# Tuning a minibinder against a mite reductase-like protein

The starting design is a 66-residue minibinder that lays its second helix and second strand against the D-erythrulose reductase-like protein of Leptotrombidium deliense.

Starting design: PPQLRIPAGASPAERRQALADVLRAIDNEPRLSDAEKEVFKEVNRIVVAALAHGKDVEIYLNVFPN

Target: MIDNRRDGCAIVNLSSMVSHVATPAISVYGASKAAIDQITQTAALELGKYQIRVNAVNPGPVMTQILKEAPKGVINEIIGRMPLQRIARVNDLANFTAYLLSDKADMITGACIPIDGGYTAC

Computed backbone of the complex, before any changes:
């Protein structure tokens, strides 16, 4: 029996991420992002009548344990174009994703949100 | 794909087991990068910690091969 205390469901799509430490070459990140954004917007439209929210988080580089151990020059190259001049931590992405899943985000659906220190804005 | 499912009536032990299972599934998913594994595991930990009120919770992981 479904519990009536649930006001709705939420889905968060997390786009693919590539560690910059192991592979400095440009990934095909943008193509996967566009597909995830379209799926997110279409699903938000179709599922809204069921009170199911659908959003996407589009991360930039993430400070993993492997990246923390990288030569400092690699990190400086990554941040050189970012307005915030730092790489997102795991918790920067995880906390926001959990927020989107919570009922505090009840009016947020169809959003495709970069968490990249401003990289894509510039 | 790895998925967290916690029904509204789950006991604390059942919640811990569901979390342990999904974390192991995430670690074993060959399509996830190290960064994706770290983020997704932390999301599941935060969601389980925040579920004090018996809500049904499902988290879907979308894996897109390159």

The binder's helix runs from target loop residues M17 and V62 along the target helix bearing V90, A94 and A98. Its strand reaches target N13, I36 and L101. All structures and outcomes here come from comparing computed models, and none is measured. Each trial alters the parent, meaning the best design so far.

## Trial 1

Problem: Binder helix residue E42 rests on target V90 and A94, while strand residue E58 grazes target R6 and A10. What do E42→L and E58→D do?

Solution: Predicted affinity decreases sharply, and the parent stays. The variant cannot be placed reliably, so its contacts are unknown. Leucine looks suited to these nonpolar neighbours, yet this pair brings no benefit.

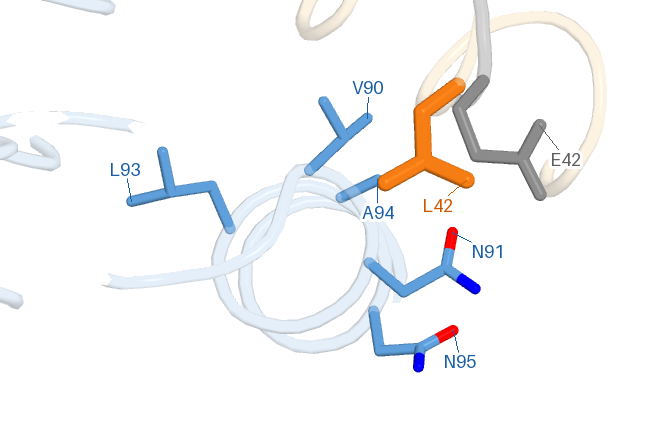
E42→L is overlaid on the parent's pose near target V90 and A94, with the old side chain gray, the new one orange and target residues blue. Throughout, dashed lines are the polar contacts of just the one model drawn; the discussion ignores those that don't recur across predictions.

## Trial 2

Problem: In the binder, helix residue D34 skims target I66, and strand residue I59 leans on target L101. How do D34→T and I59→V fare?

Solution: Predicted affinity is essentially unchanged, so the parent is kept. T34 settles against target I66, while the shorter V59 loses steady contact. A gain and a loss may cancel, or neither may matter much.

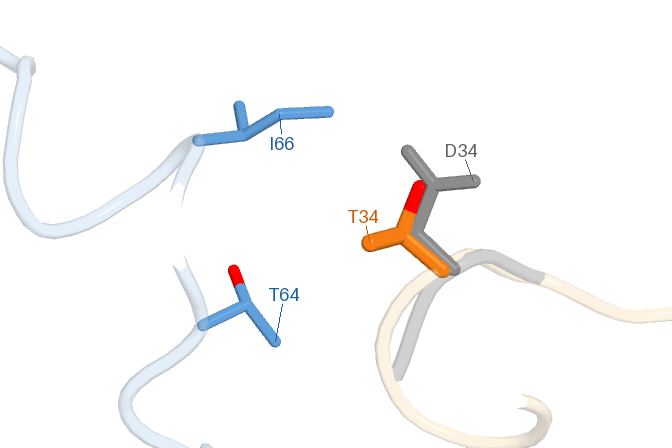
D34→T is shown beside target T64 and I66.

## Trial 3

Problem: Binder helix residue E36 touches target S16 and M17, hydrogen bonding to the latter's backbone. What if E36→V accompanies E42→R, beside target V90 and A94?

Solution: The variant is predicted to bind far worse and is dropped. Its placement is uncertain, but valine cannot make a side-chain hydrogen bond and arginine reverses a charge. Either could contribute.

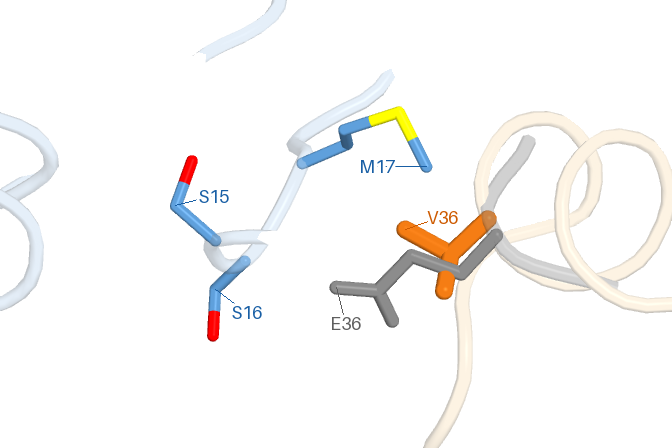
E36→V is overlaid on the parent's pose near target S16 and M17.

## Trial 4

Problem: Binder loop residue D56 brushes target D3 and R6, and strand residue Y60 lightly meets target I11 and V12. What follows from D56→N and Y60→L?

Solution: Predicted affinity decreases, and the parent stands. No dependable pose emerges. Losing a negative charge near target R6, or an aromatic ring beside the target strand, might be responsible.

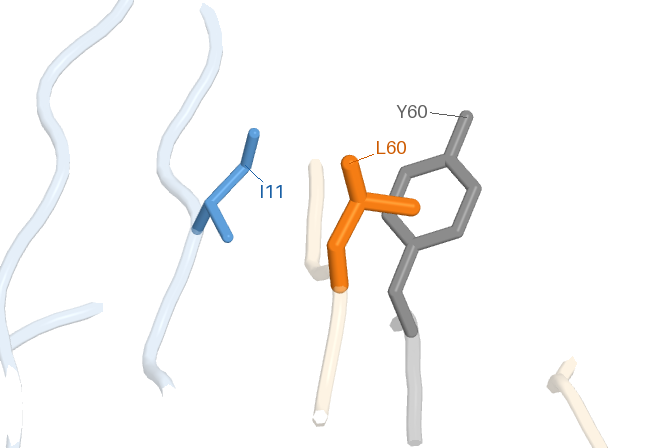
Y60→L appears on the parent's pose beside target I11.

## Trial 5

Problem: Binder loop residues S33 and D56 make glancing contacts, the first with target M17 and the second with target D3 and R6. What is the effect of S33→I and D56→L?

Solution: This design is predicted to bind worse and is set aside. Its contacts are unresolved, though hydrophobic side chains may be poorly suited to loop positions that probably face water.

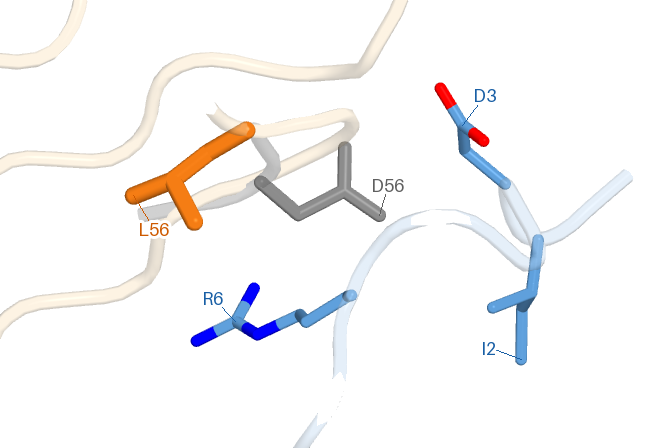
D56→L appears on the parent's pose near target D3 and R6.

## Trial 6

Problem: On the binder helix, E38 lies against target T64 and V90, and E42 against target V90 and A94. How does the design respond to E38→T and E42→L?

Solution: A large decrease in predicted affinity leaves the parent in place, and the variant has no trustworthy pose. Both pairs containing E42→L fare badly, casting suspicion on that substitution without isolating it.

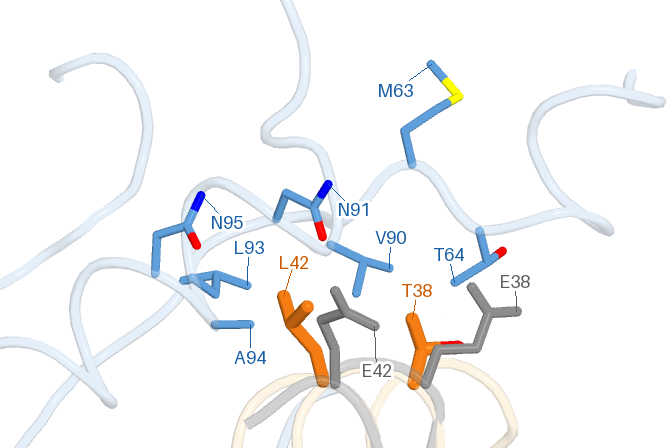
E42→L and E38→T are drawn on the parent's pose with target T64, V90 and A94.

## Trial 7

Problem: Binder helix residue A35 nestles against target M17 and V62. What happens when A35→I joins E42→H, next to target V90 and A94?

Solution: The pair is predicted to bind far worse and is discarded. The model cannot settle on an arrangement. Isoleucine may crowd the space alanine fills, or histidine may be a poor stand-in for glutamate.

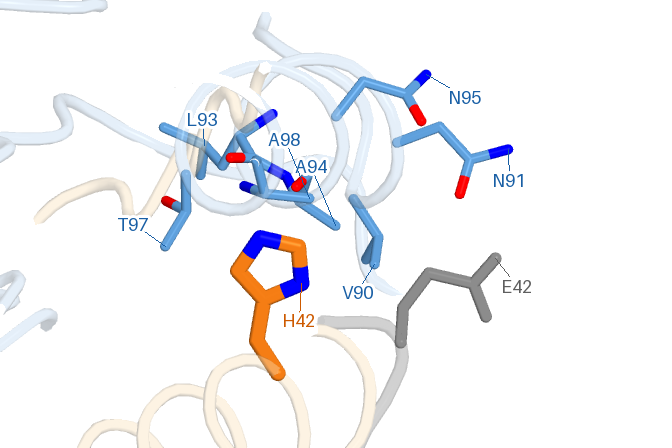
E42→H is drawn on the parent's pose near target V90, N91 and A94.

## Trial 8

Problem: Binder helix residue V43 contacts target A94 and T97, and strand residue F64 contacts target I36. What comes of V43→A and F64→Y?

Solution: Predicted affinity decreases, so neither is kept. With the pose in doubt, the likely costs are reduced nonpolar contact from alanine or an awkwardly buried hydroxyl on tyrosine.

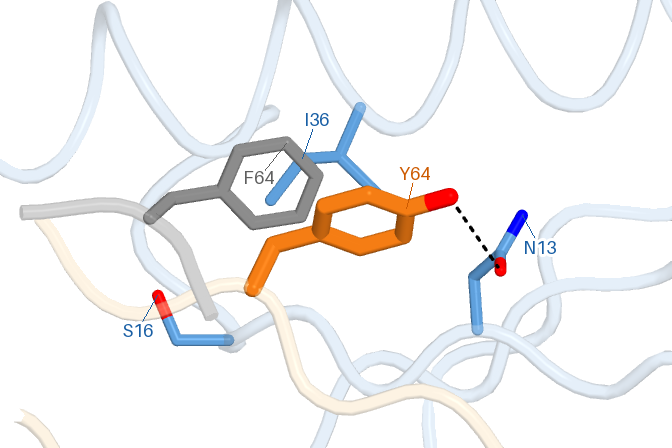
F64→Y is shown with target N13, S16 and I36.

## Trial 9

Problem: Binder E42 and V43 together cover V90, A94 and T97 on the target helix. How do E42→K and V43→K affect the design?

Solution: It is predicted to bind worse, and the parent remains. No reliable contacts can be read, but two positive charges plausibly suit this largely nonpolar surface poorly.

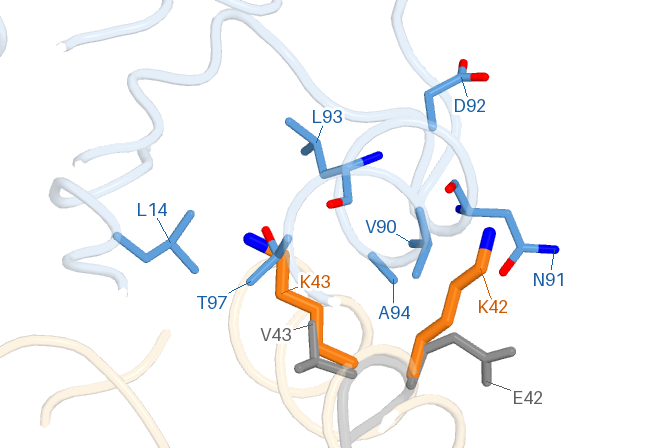
V43→K and E42→K are overlaid on the parent's pose near target V90, A94 and T97.

## Trial 10

Problem: Binder D34 sits just within reach of target I66, while binder E42 meets target V90 and A94. What do D34→E and E42→Y bring?

Solution: Predicted affinity decreases steeply, and the parent is retained. The binding geometry is uncertain. Because D34→E is chemically mild, replacing E42 is the likelier cause, although the parent's contacts do not explain a preference for glutamate.

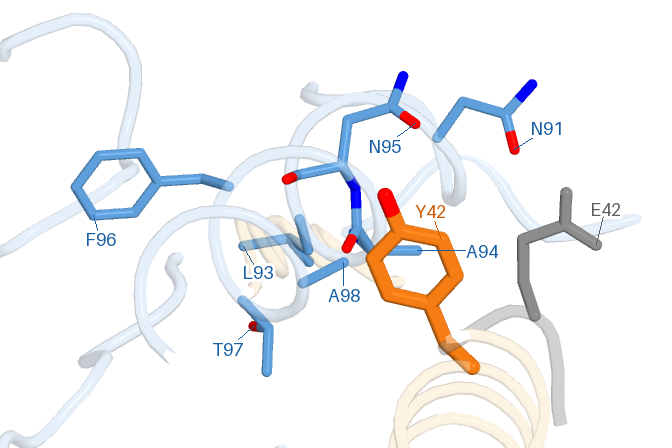
E42→Y appears on the parent's pose beside target N91, A94 and T97.

## Trial 11

Problem: Binder E38 touches target T64 and V90, and V47, farther along the helix, grazes target A98 and L101. What results from E38→R and V47→F?

Solution: The variant is predicted to bind much worse and is not kept. It lacks a credible pose. The reversed charge or a bulky ring between the helices could be disruptive.

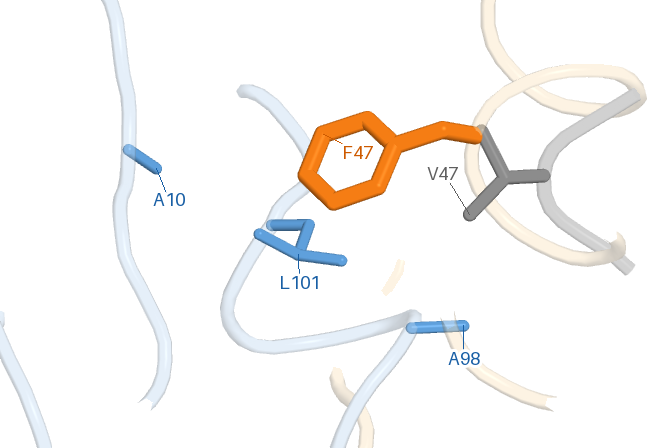
V47→F is drawn on the parent's pose with target A10, A98 and L101.

## Trial 12

Problem: Binder helix residue V39 sits among target M17, V90 and L93, while its neighbour E38 contacts target T64 and V90. How do E38→S and V39→M fare?

Solution: Predicted affinity increases greatly, and this design becomes the parent. The pose shifts: M39 touches target M17, V62 and L93, while S38 has no steady partner. Binder I46 trades target N95 for N91, and binder V47 gains target A94 and T97. Binder E42 and V43 lose target A94 and T97, respectively. Long, flexible methionine may fill the hydrophobic patch better and reseat the helix, though the two substitutions are not separated.

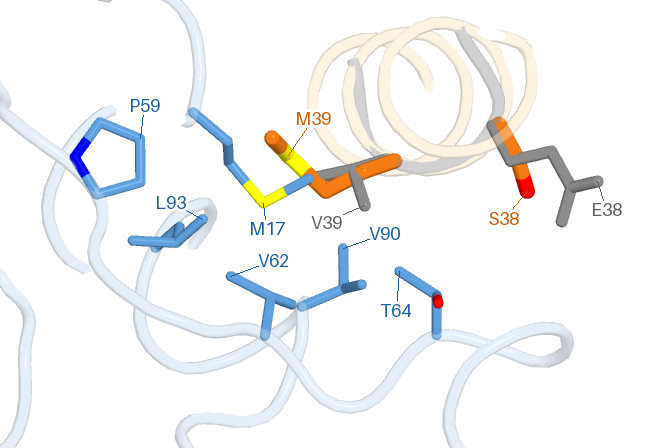
V39→M and E38→S are shown near target M17, V62, T64 and L93, with the old binder overlaid on the new pose.

## Trial 13

Problem: Neither helix residue S38 nor loop residue G54 of the binder consistently touches the target. What happens with S38→E and G54→Q?

Solution: The design is predicted to bind better and takes over as parent. The restored E38 lies against target T64 and Q65 and hydrogen bonds to the backbone of target Q65 and I66. Q54 finds no lasting contact. Elsewhere, binder D56 and E58 gain backbone hydrogen bonds with target G8, binder A8 meets target D7, and binder V47 leaves target A94.

Glutamate probably helps by accepting bonds from exposed backbone amides at the start of a target helix, although an indirect effect of Q54 is possible. This also suggests that methionine drives the preceding gain.

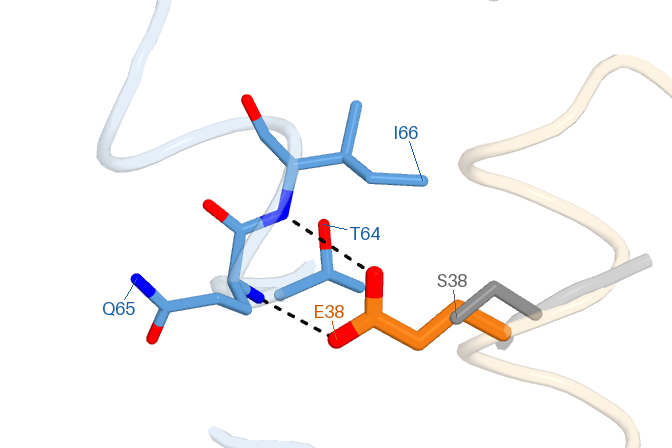
S38→E is shown with target T64, Q65 and I66.

## Trial 14

Problem: On the binder helix, V43 now contacts target L93 and A94, and L51 contacts target L101 and S102. What do V43→Y and L51→I do?

Solution: Predicted affinity decreases, and the parent holds. Y43 adds target L14 and T97, hydrogen bonding to the latter, while I51 moves to target A98. Binder I46 and V47 also gain contacts, but binder E36 loses its hold on target M17, and binder M39 loses target L93. The large ring may win local contact at the expense of the helix's overall fit.

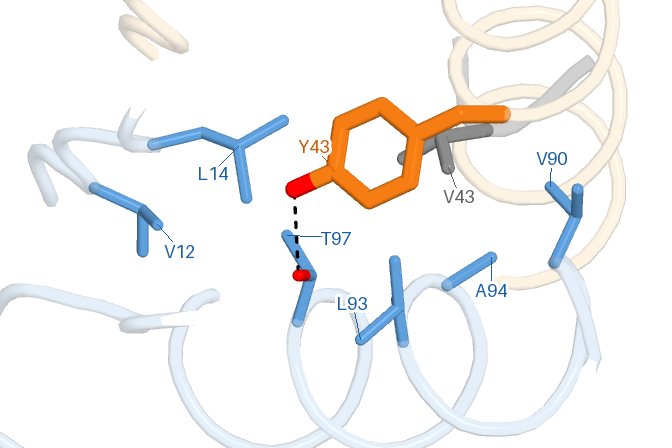
V43→Y is shown among target L14, L93, A94 and T97.

## Trial 15

Problem: Binder L51 rests on target L101 and S102, and binder E58 pairs its backbone with target G8 and A10. What follows from L51→V and E58→Y?

Solution: This variant is predicted to bind far worse and is dropped. In a shifted pose, V51 meets target A98, while Y58 touches target C9 and I11 and pairs with A10 and V12. The strand appears to slip along its partner. Binder K55 approaches the like-charged target R53, and binder E36 and M39 no longer lie against target M17. These changes probably outweigh the added contacts.

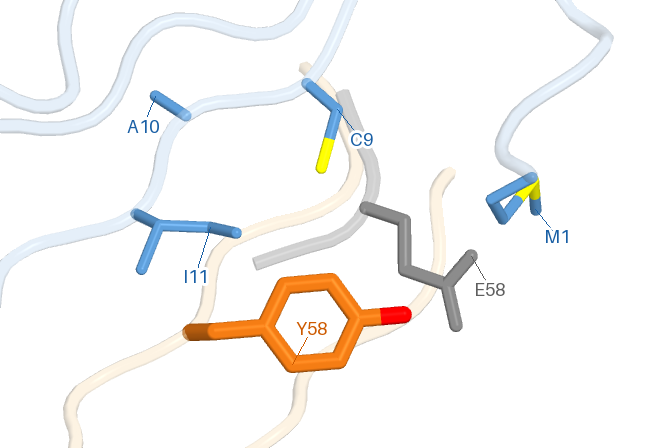
E58→Y is shown near target C9, A10 and I11, with the old binder overlaid on the new pose.

## Trial 16

Problem: Binder M39 contacts target M17, V62 and L93. Binder F64 touches target N13, L14 and I36, with backbone bonds to L14 and S16. How do M39→K and F64→D compare?

Solution: Predicted affinity decreases, so the parent stays. K39 keeps target V62 and L93 but loses M17, as does binder E36. D64 retains the backbone bonds and target I36, but no longer rests against N13 and L14. Placing charges in these mostly nonpolar sites is probably costly.

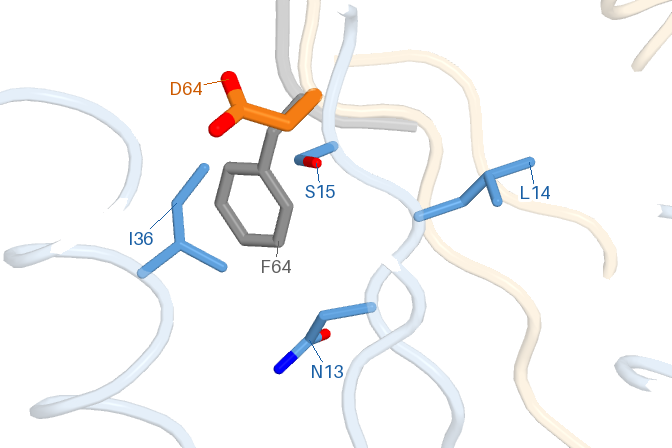
F64→D is shown beside target N13, L14 and I36.

## Trial 17

Problem: Binder E36 touches target M17 and bonds to its backbone, while binder V47 sits on target T97 and A98. What is the effect of E36→Q and V47→I?

Solution: The variant is predicted to bind about as well as the parent, which is kept. Q36 hydrogen bonds to target S19 and the S16 backbone, I47 adds target A94, and binder F64 gains a bond to target S16. Meanwhile, binder M39 loses target M17 and L93, and binder L61 loses target T97. The gains and losses seem to balance.

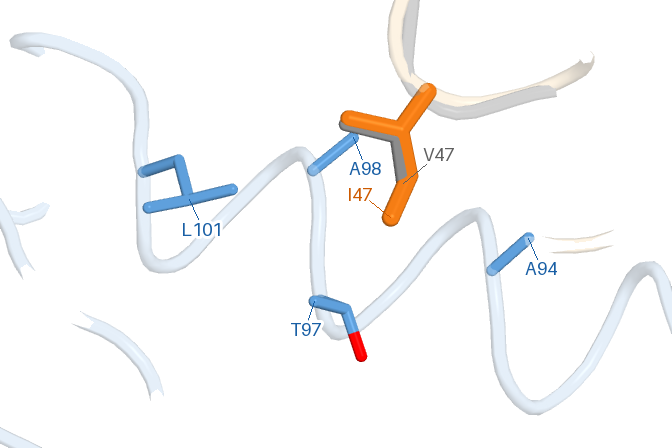
V47→I is shown with target A94, T97 and A98.

## What this target wants from a binder

The best design comes from trial 13. It differs from the start by V39→M and G54→Q, is predicted to bind far better, and has a confidently modelled interface.

Final design: PPQLRIPAGASPAERRQALADVLRAIDNEPRLSDAEKEMFKEVNRIVVAALAHQKDVEIYLNVFPN

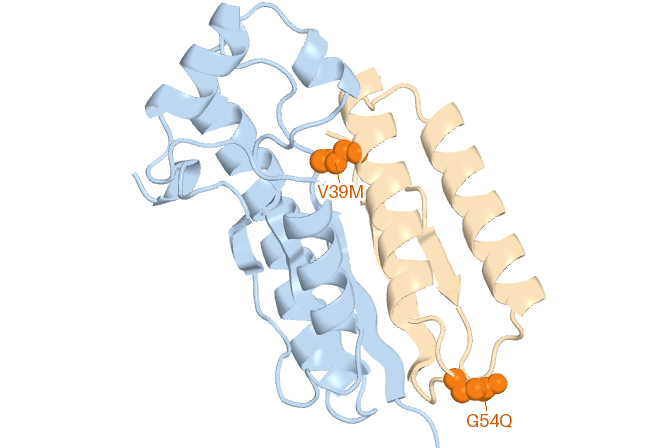
The whole complex shows the target in pale blue and the binder in pale orange, with the V39→M and G54→Q side chains as orange spheres.

The predictions favor a binder that combines a closely fitted helix with a strand paired to the target's own. Because substitutions come in pairs, preferences at single positions remain inferences.

On the binder helix, they favor flexible, nonpolar methionine at 39 against target M17, V62 and L93, compact hydrophobic residues at 43, 46 and 47, and leucine at 51. Hydrogen-bonding side chains anchor this face to the target backbone: glutamate at 38, and glutamate or perhaps glutamine at 36. Glutamate is also favored at 42, where every variant that replaces it is predicted to bind worse, for reasons the contacts leave unclear.

Binder residues 56, 58, 60, 62 and 64 supply backbone hydrogen bonds along target G8 to S16, with binder Y60, L61 and F64 adding aromatic or aliphatic contact. The predictions disfavor shifting this pairing, placing charges at binder positions 39, 43 or 64, putting large rings at 43 or 47, and gaining contacts elsewhere at the cost of the hold around target M17.